# Mutating a nanobody against a DUF1127 protein

The starting design was a 119-residue nanobody that sat against a mostly helical surface of its target, a DUF1127 domain-containing protein from Rhodobacterales. Nothing here was measured experimentally: both the structures and the binding effects are computed predictions.

Target sequence: MTTLVQTRARAVASLADSVVSFVRDLADASAKRAAYRDTVLQLRALGDRELDDLGVSRWDIETVARRSVYGA

Starting nanobody: QVQLQESGGGLVQAGGSLRLSCAASGTTLSRRILGWYRQAPGKQREWVAGILFVSFARYADFVKGRFTISRDNAKNTVFLQMNSLKPEDTAVYYCNRAGSRTEDSDLPWGKGTQVTVSS

The predicted pose of the binder on its target:
């Protein structure tokens, strides 16, 4: 009797852990996408002098933003 | 109300080090492109360093590898580690968002923190 209750409780807990992990992974991906978009918008709003200070060509804005958020 | 508070400045001998902090209240610094600026008496404020997102950093040429910008989003804080300080680094240091369009910024300039480097 106790064994069946413990087995079901462990199965429910394991499923809950898998759901939490999946939701966290989705949230992390969504946060990085938002960070990428915010970075692009901010860089596009900079003047030429400020972009030059950062070493960013206006033509490389999307590449730099991707590298800053995703590392590539 | 939104405030930026710079701290960590002081008097230091040439060759010494200081770590500056800038804490924000009333707003979140995460995902902002942030920078450090400095202004010596009688000179215009100049850009020192900038950081995109978490750790993508850029520096003015005069820094020559002596300073490191970093951020801790959990503490809503940006830092400037300054090593090998020179007398010409003497100035008031400020943090703010990067950009020439800061007139509409929700990040008002703080009072800054004085860095004085003696020879």
């Amino acid at each position: 009797m106790t064994t069946l209750v413990q087995t079901r409780a462990r199965a429910v807990a394991s499923l809950a852990d898998s759901v939490v992990s999946f939701v966290r992974d989705l949230a992390d991906a969504s946060a990085k996408r938002a960070a990428y978009r915010d970075t692009v918008l901010q860089l596009r709003a900079l003047g030429d002098r400020e972009l030059d200070d950062l070493g960013v060509s206006r033509w490389d804005i999307e590449t730099v933003a991707r590298r800053s958020v995703y590392g590539a | 109300q939104v405030q930026l508070q710079e701290s960590g400045g002081g008097l230091v001998q040439a060759g010494g080090s200081l770590r500056l902090s800038c804490a924000a209240s009333g707003t979140t610094l995460s995902r902002r492109i942030l920078g450090w600026y400095r202004q010596a008496p009688g000179k215009q404020r100049e850009w020192v360093a900038g950081i995109l997102f978490v750790s993508f950093a850029r520096y003015a040429d005069f820094v020559k590898g002596r300073f490191t910008i970093s951020r801790d989003n959990a503490k809503n804080t940006v830092f400037l580690q300054m090593n090998s300080l020179k007398p010409e680094d003497t100035a008031v240091y400020y943090c703010n968002r990067a950009g020439s369009r800061t007139e509409d910024s929700d990040l008002p300039w703080g009072k800054g923190t004085q860095v004085t480097v003696s020879s």

Residues are numbered sequentially along each chain, not by an antibody scheme. In the binder's first binding loop, CDR1, R31 lay against target A34, A35 and D38 and formed a salt bridge with D38. Binder I33 rested on target Q42 and L43, and both CDR1 residues made backbone hydrogen bonds to Q42.

In CDR2, L52 met target L43, L54 and S68, F53 met target A35, S68 and V69, and F56 covered target V64, R67 and S68. Binder R58 leaned on target L54 and hydrogen-bonded to its backbone, while framework residue W47 touched target D53 and L54. All mutations below are in the binder.

Candidate 1. The V54G variant was predicted to bind more tightly than the starting design and became the running best. Neither valine nor glycine at this CDR2 position kept steady contact with the target. Neighboring F53 gained a backbone hydrogen bond to target S68, while binder I33 lost touch with target L43. Glycine's backbone freedom may have let the loop settle more favorably.

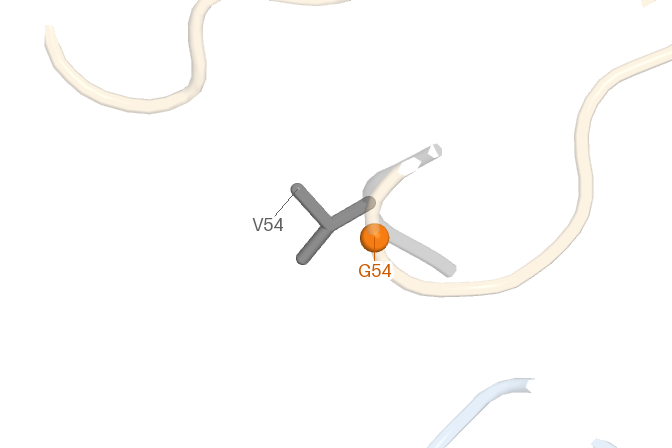
V54G is shown with no target residue near enough to draw; in the close-ups, old side chains are gray, new ones orange and target residues blue. The close-ups each come from a single predicted structure, whose polar contacts are dashed; the text goes by what most predictions agree on, which may be fewer bonds.

Candidate 2. R32Q/R58M was dropped, with weaker predicted binding. CDR1 position 32 only grazed target Q42 before and after. Methionine at 58 still lay against target L54 but could not donate arginine's hydrogen bond. Binder F53 and F56 lost packing against target S68 and V64 respectively, although I33 regained target L43. The losses clustered in CDR2, but neither mutation was tested alone.

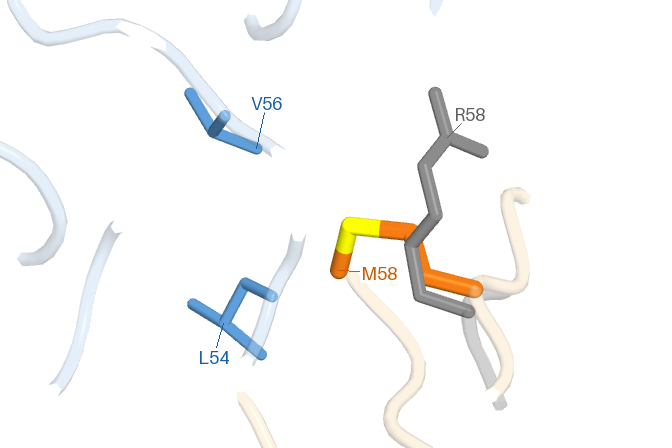
R58M is shown beside target L54 and V56.

Candidate 3. For G50D, the computed verdict was strongly detrimental. G50 in CDR2 had just brushed target L54, and with aspartate there the binder could not be placed reliably. A likely explanation is that the mutation added bulk and charge next to a nonpolar leucine, where there had been no side chain at all.

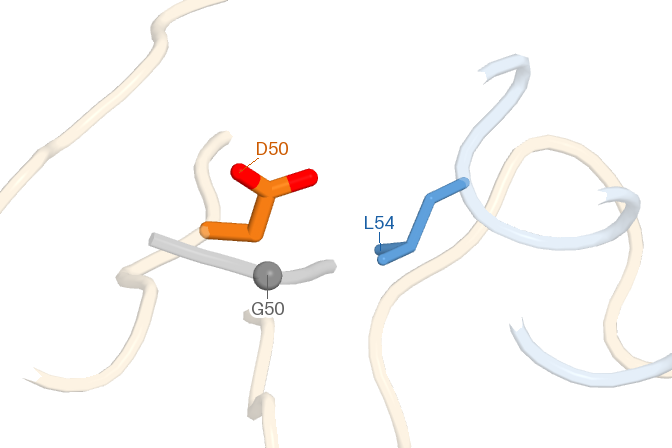
G50D is shown with target L54.

Candidate 4. In the I33Q/L52W variant, the binder's modelled hold on the target was far weaker. In the running best, I33 had touched target Q42 and L46, with a backbone hydrogen bond to Q42, and L52 had touched target L43 and S68. No dependable arrangement emerged for the variant. Glutamine's polarity, tryptophan's bulk or both may have disrupted this largely nonpolar patch.

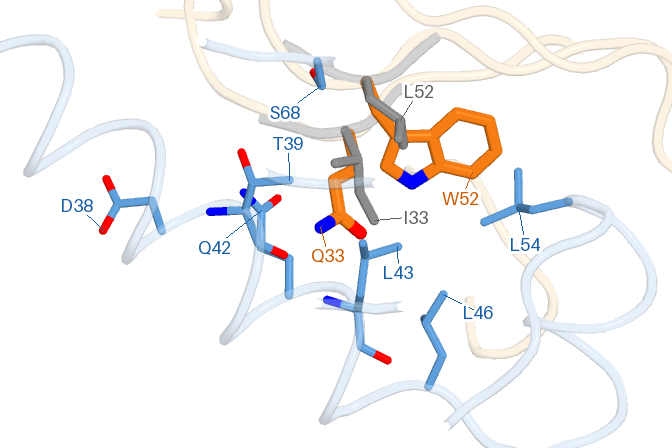
I33Q/L52W is laid onto the earlier design's pose, among target residues including Q42, L43, L46 and S68.

Candidate 5. A98D appeared highly detrimental to predicted binding. The small CDR3 alanine had rested against target L54, whereas the aspartate variant had no convincing binding position. Burying a carboxylate against leucine strips away its water without offering a polar partner, which may explain the result.

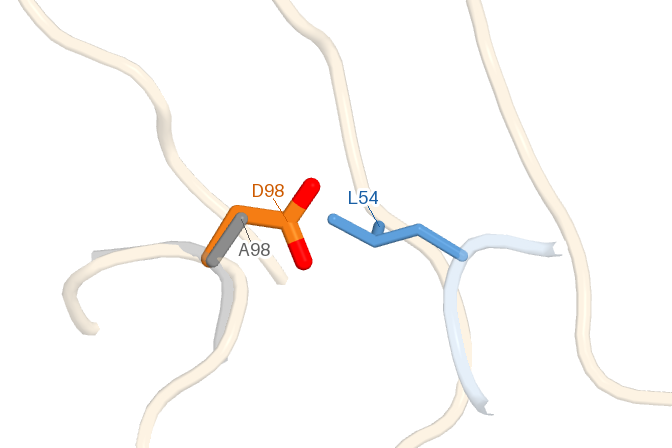
A98D is overlaid on the earlier design's pose, next to target L54.

Candidate 6. The I33D variant was predicted to bind far less tightly than the running best. Isoleucine had supplied a branched hydrocarbon surface against target Q42 and L46. With aspartate, the complex was too uncertain to assign contacts. A backbone hydrogen bond to target Q42 is possible in principle with either residue, so lost packing and added charge are the likelier causes.

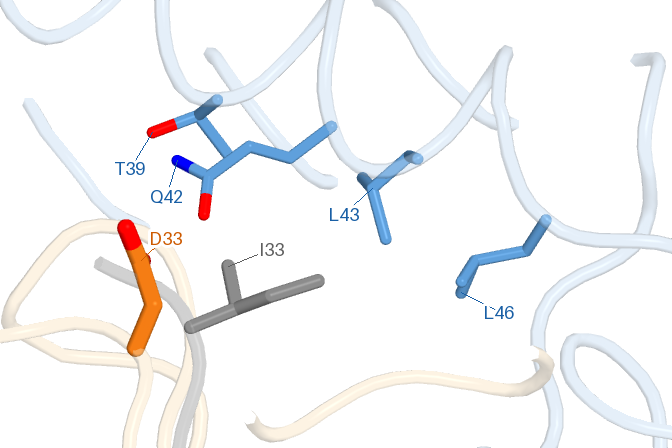
I33D is placed on the earlier design's pose, with target T39, Q42, L43 and L46.

Candidate 7. F56Y brought no real gain or loss in predicted binding, so phenylalanine stayed. Both rings lay across target V64, R67 and S68. Tyrosine preserved the flat aromatic surface at this CDR2 position, and its extra hydroxyl apparently added little.

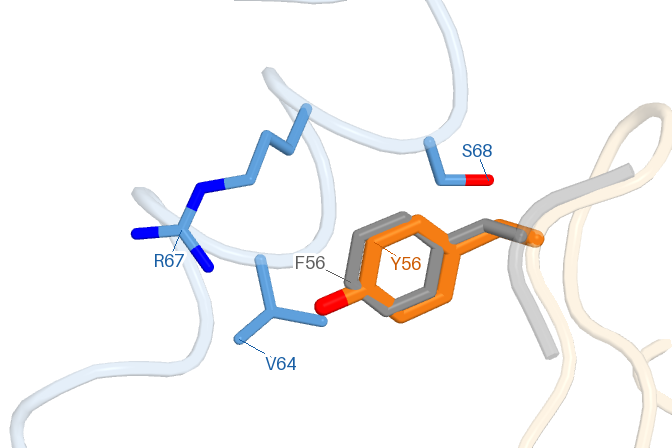
F56Y is shown against target V64, R67 and S68.

Candidate 8. The computed effect of F53W was inconsequential, and it was not kept. Tryptophan retained the contacts with target A35 and V69 and the backbone hydrogen bond to target S68, though it no longer packed against that serine. The site seemed to accommodate a larger ring without rewarding it.

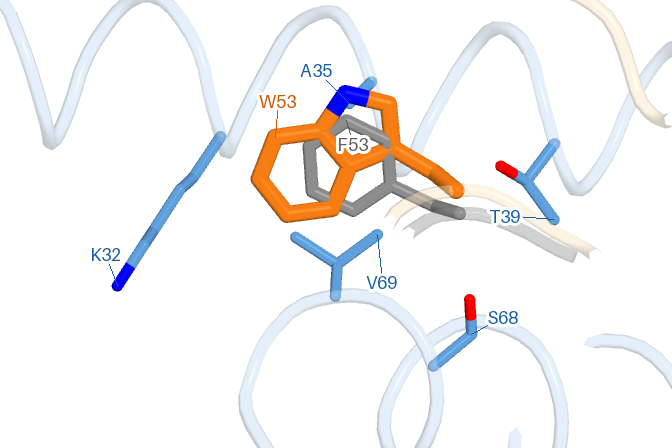
F53W is shown with target K32, A35, T39, S68 and V69.

Candidate 9. With F56Q/R58P, the binder's predicted hold was weaker. Glutamine at 56 kept target R67 and S68 but lost the nonpolar V64. Proline at 58 still touched target L54, without the hydrogen bond to its backbone. Binder I33 regained target L43, but the pair was discarded. Either CDR2 mutation, or both, could have been responsible.

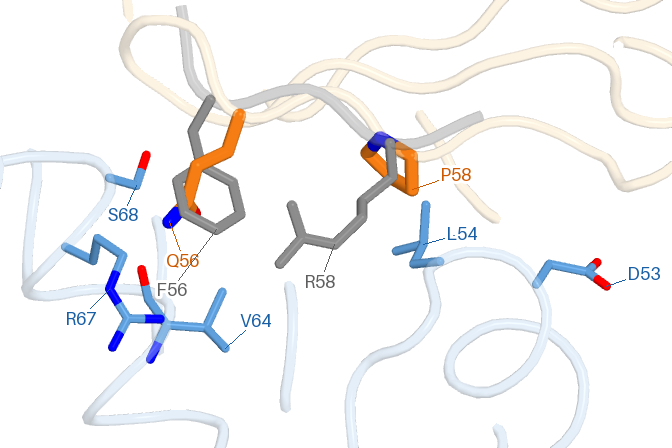
F56Q/R58P is shown with target D53, L54, V64, R67 and S68.

Candidate 10. F56L appeared detrimental to modelled binding. Leucine reached only target S68, where the ring had also covered V64 and R67. A potentially repulsive approach between binder R101 and target R49 disappeared too, without rescuing the design. The smaller contact surface may have been costly in this version of the binder.

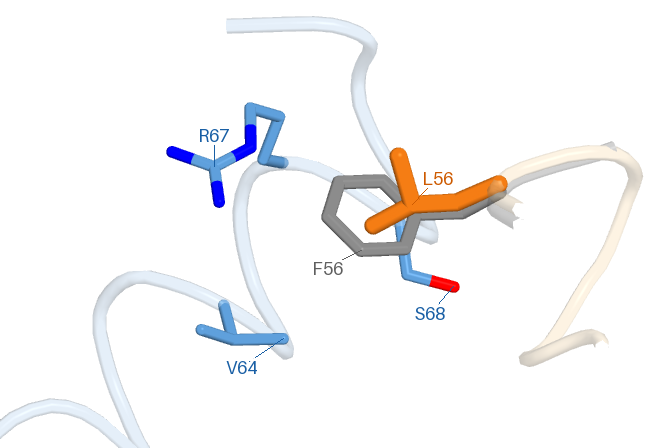
F56L is shown beside target V64, R67 and S68.

Candidate 11. The R32T variant was expected to bind about as tightly as the running best and was not carried forward. Threonine, like arginine, only skimmed target Q42, suggesting that this side chain contributed little. Binder I33 and A98 picked up contacts with target L43 and L46 respectively, to no clear benefit.

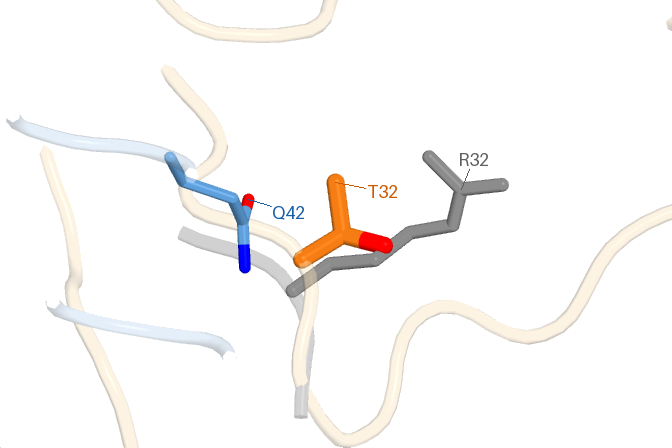
R32T is shown near target Q42.

Candidate 12. A98V/S100P was a keeper, with better predicted binding, and joined V54G in the running best. In CDR3, position 98 switched from target L54 to E50, and proline at 100 reached target A45, where serine had made no lasting contact. Binder I33 regained target L43, while F53 lost packing against target S68. Binder R101 lost both its salt bridge with target D53 and its unfavorable proximity to target R49. Added nonpolar surface and a stiffer loop may have helped, but the credit belongs to the pair.

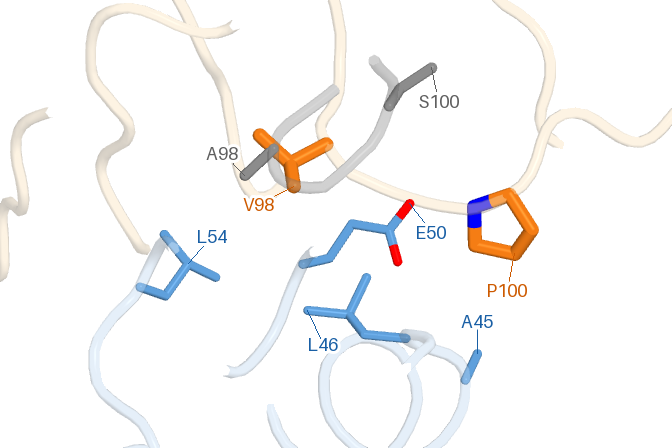
A98V/S100P is shown with target A45, L46, E50 and L54.

Candidate 13. For R31V, the predicted effect was detrimental. Valine preserved the backbone hydrogen bond to target Q42 but gave up the packing along target A34, A35 and D38, as well as the salt bridge. Arginine's reach and positive charge probably both suited this stretch of helix, and a short, neutral side chain offered neither.

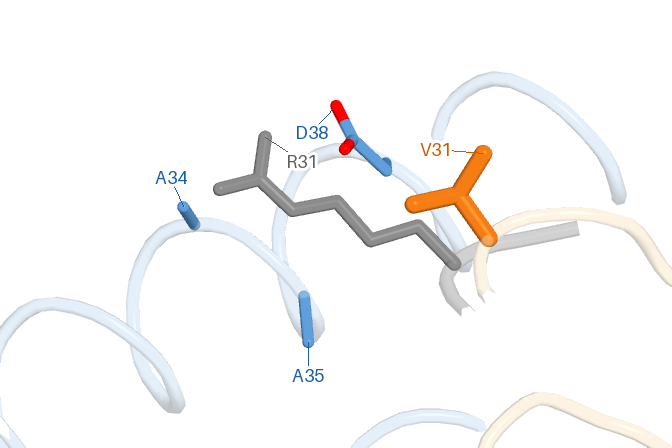
R31V is shown alongside target A34, A35 and D38.

Candidate 14. In the L52R variant, the computed hold on the target was much weaker. Leucine had touched target S68 in the running best, and the arginine variant yielded no trustworthy complex. With target L43, L54 and V64 nearby, a long, charged side chain was plausibly a poor match for the hydrophobic surroundings.

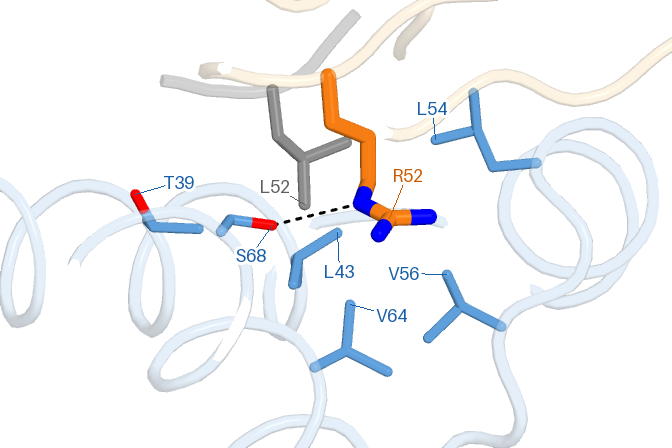
L52R is shown among target T39, L43, L54, V56, V64 and S68.

Candidate 15. F56L, now made in the design carrying A98V/S100P, appeared inconsequential for predicted binding and was not adopted. As in candidate 10, leucine kept target S68 and lost V64 and R67, so these contacts do not explain the different outcome. The altered CDR3 may have left the binder less dependent on the ring.

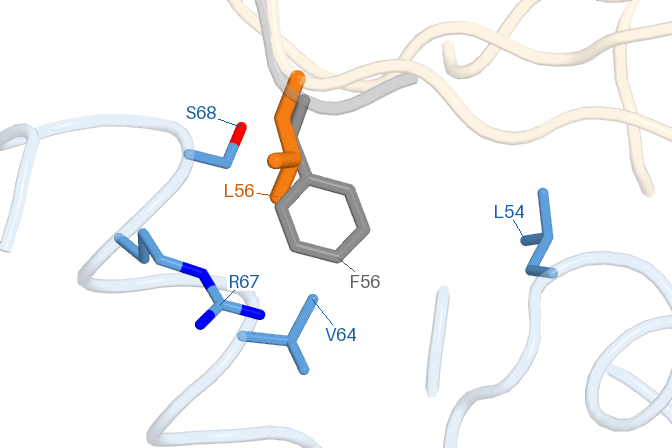
F56L is shown with target L54, V64, R67 and S68.

Candidate 16. The F53Y variant was modelled as binding about as tightly as the running best, which stayed in place. Tyrosine reproduced phenylalanine's contacts with target A35 and V69 and its backbone hydrogen bond to target S68. As with tryptophan, exchanging one aromatic ring for another made little difference.

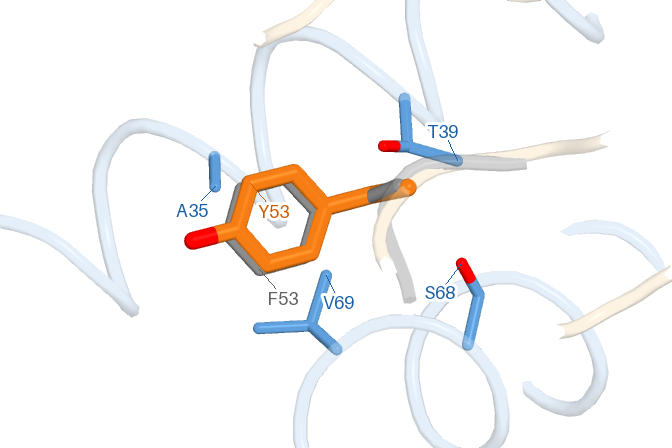
F53Y is shown beside target A35, T39, S68 and V69.

Candidate 17. F53P/R58L gave no net gain or loss in predicted binding and was set aside. Proline traded target A35 and V69 for T39, keeping the backbone hydrogen bond to target S68. Leucine at 58 touched target L54 and V56 but lacked arginine's hydrogen bond. Binder W47 gained target L54, binder L52 gained target V64, and the backbones of binder S55 and target S68 formed a hydrogen bond. The neutral result could have concealed opposing effects.

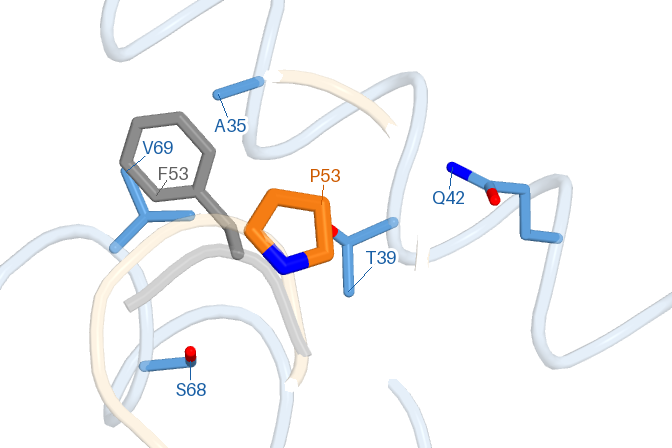
F53P is shown with target A35, T39, Q42, S68 and V69.

Candidate 18. With F53P alone, the predicted hold was stronger, making this the running best. Proline again moved from target A35 and V69 to T39 and kept its backbone bond to S68. Binder S55 and F56 both gained backbone hydrogen bonding to that serine, while binder R58 lost its bond to target L54. Proline's constrained backbone may have shaped CDR2 to fit around target S68. The comparison with candidate 17 suggests that R58L had cancelled the benefit, though not through the bond to L54, which both variants lacked.

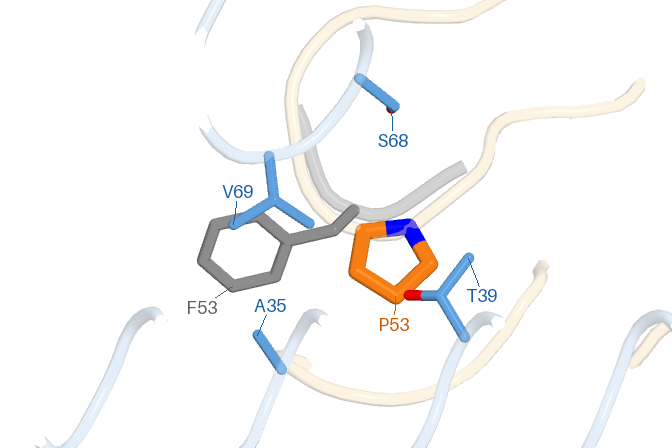
F53P is shown beside target A35, T39, S68 and V69.

The best design overall carried F53P/V54G/A98V/S100P. Its predicted binding was far better than the starting design's, and its interface was modelled with confidence.

Final nanobody: QVQLQESGGGLVQAGGSLRLSCAASGTTLSRRILGWYRQAPGKQREWVAGILPGSFARYADFVKGRFTISRDNAKNTVFLQMNSLKPEDTAVYYCNRVGPRTEDSDLPWGKGTQVTVSS

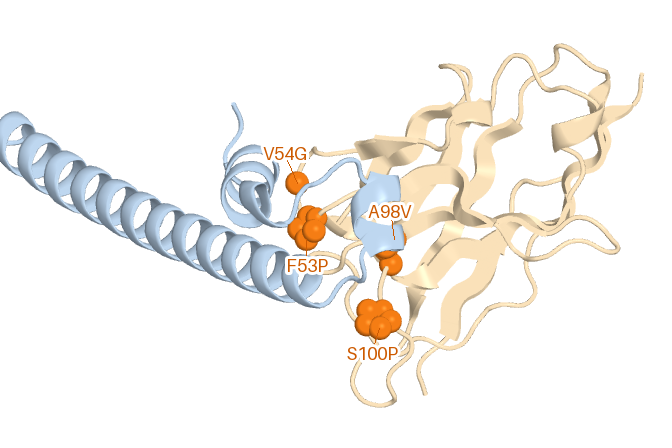
The whole final complex is shown with the target in pale blue, the binder in pale orange and the side chains that differ from the start as orange spheres.

For this target, the predictions favor a long, positive side chain at binder position 31 to pair with target D38, and aliphatic residues at 33 and 52 around target L43. In CDR2 they favor proline at 53 and glycine at 54, with backbone hydrogen bonds converging on target S68. An aromatic ring at 56 was the most dependable way to cover target V64, although leucine was tolerated after CDR3 changed. Arginine remained the best-supported choice at 58, against target L54. In CDR3, valine at 98 and proline at 100 were favored together, facing target E50, A45 and L46.

The predictions argue most strongly against putting charge near the target's leucine-rich patch: aspartate at binder 33, 50 or 98 and arginine at 52 each brought a large loss, as did the uncharged pair I33Q/L52W. Aromatic swaps at 53 or 56 and threonine at 32 offered little. The favored binder keeps its core contacts nonpolar, preserves the salt bridge to target D38 and presents its CDR2 backbone to target S68.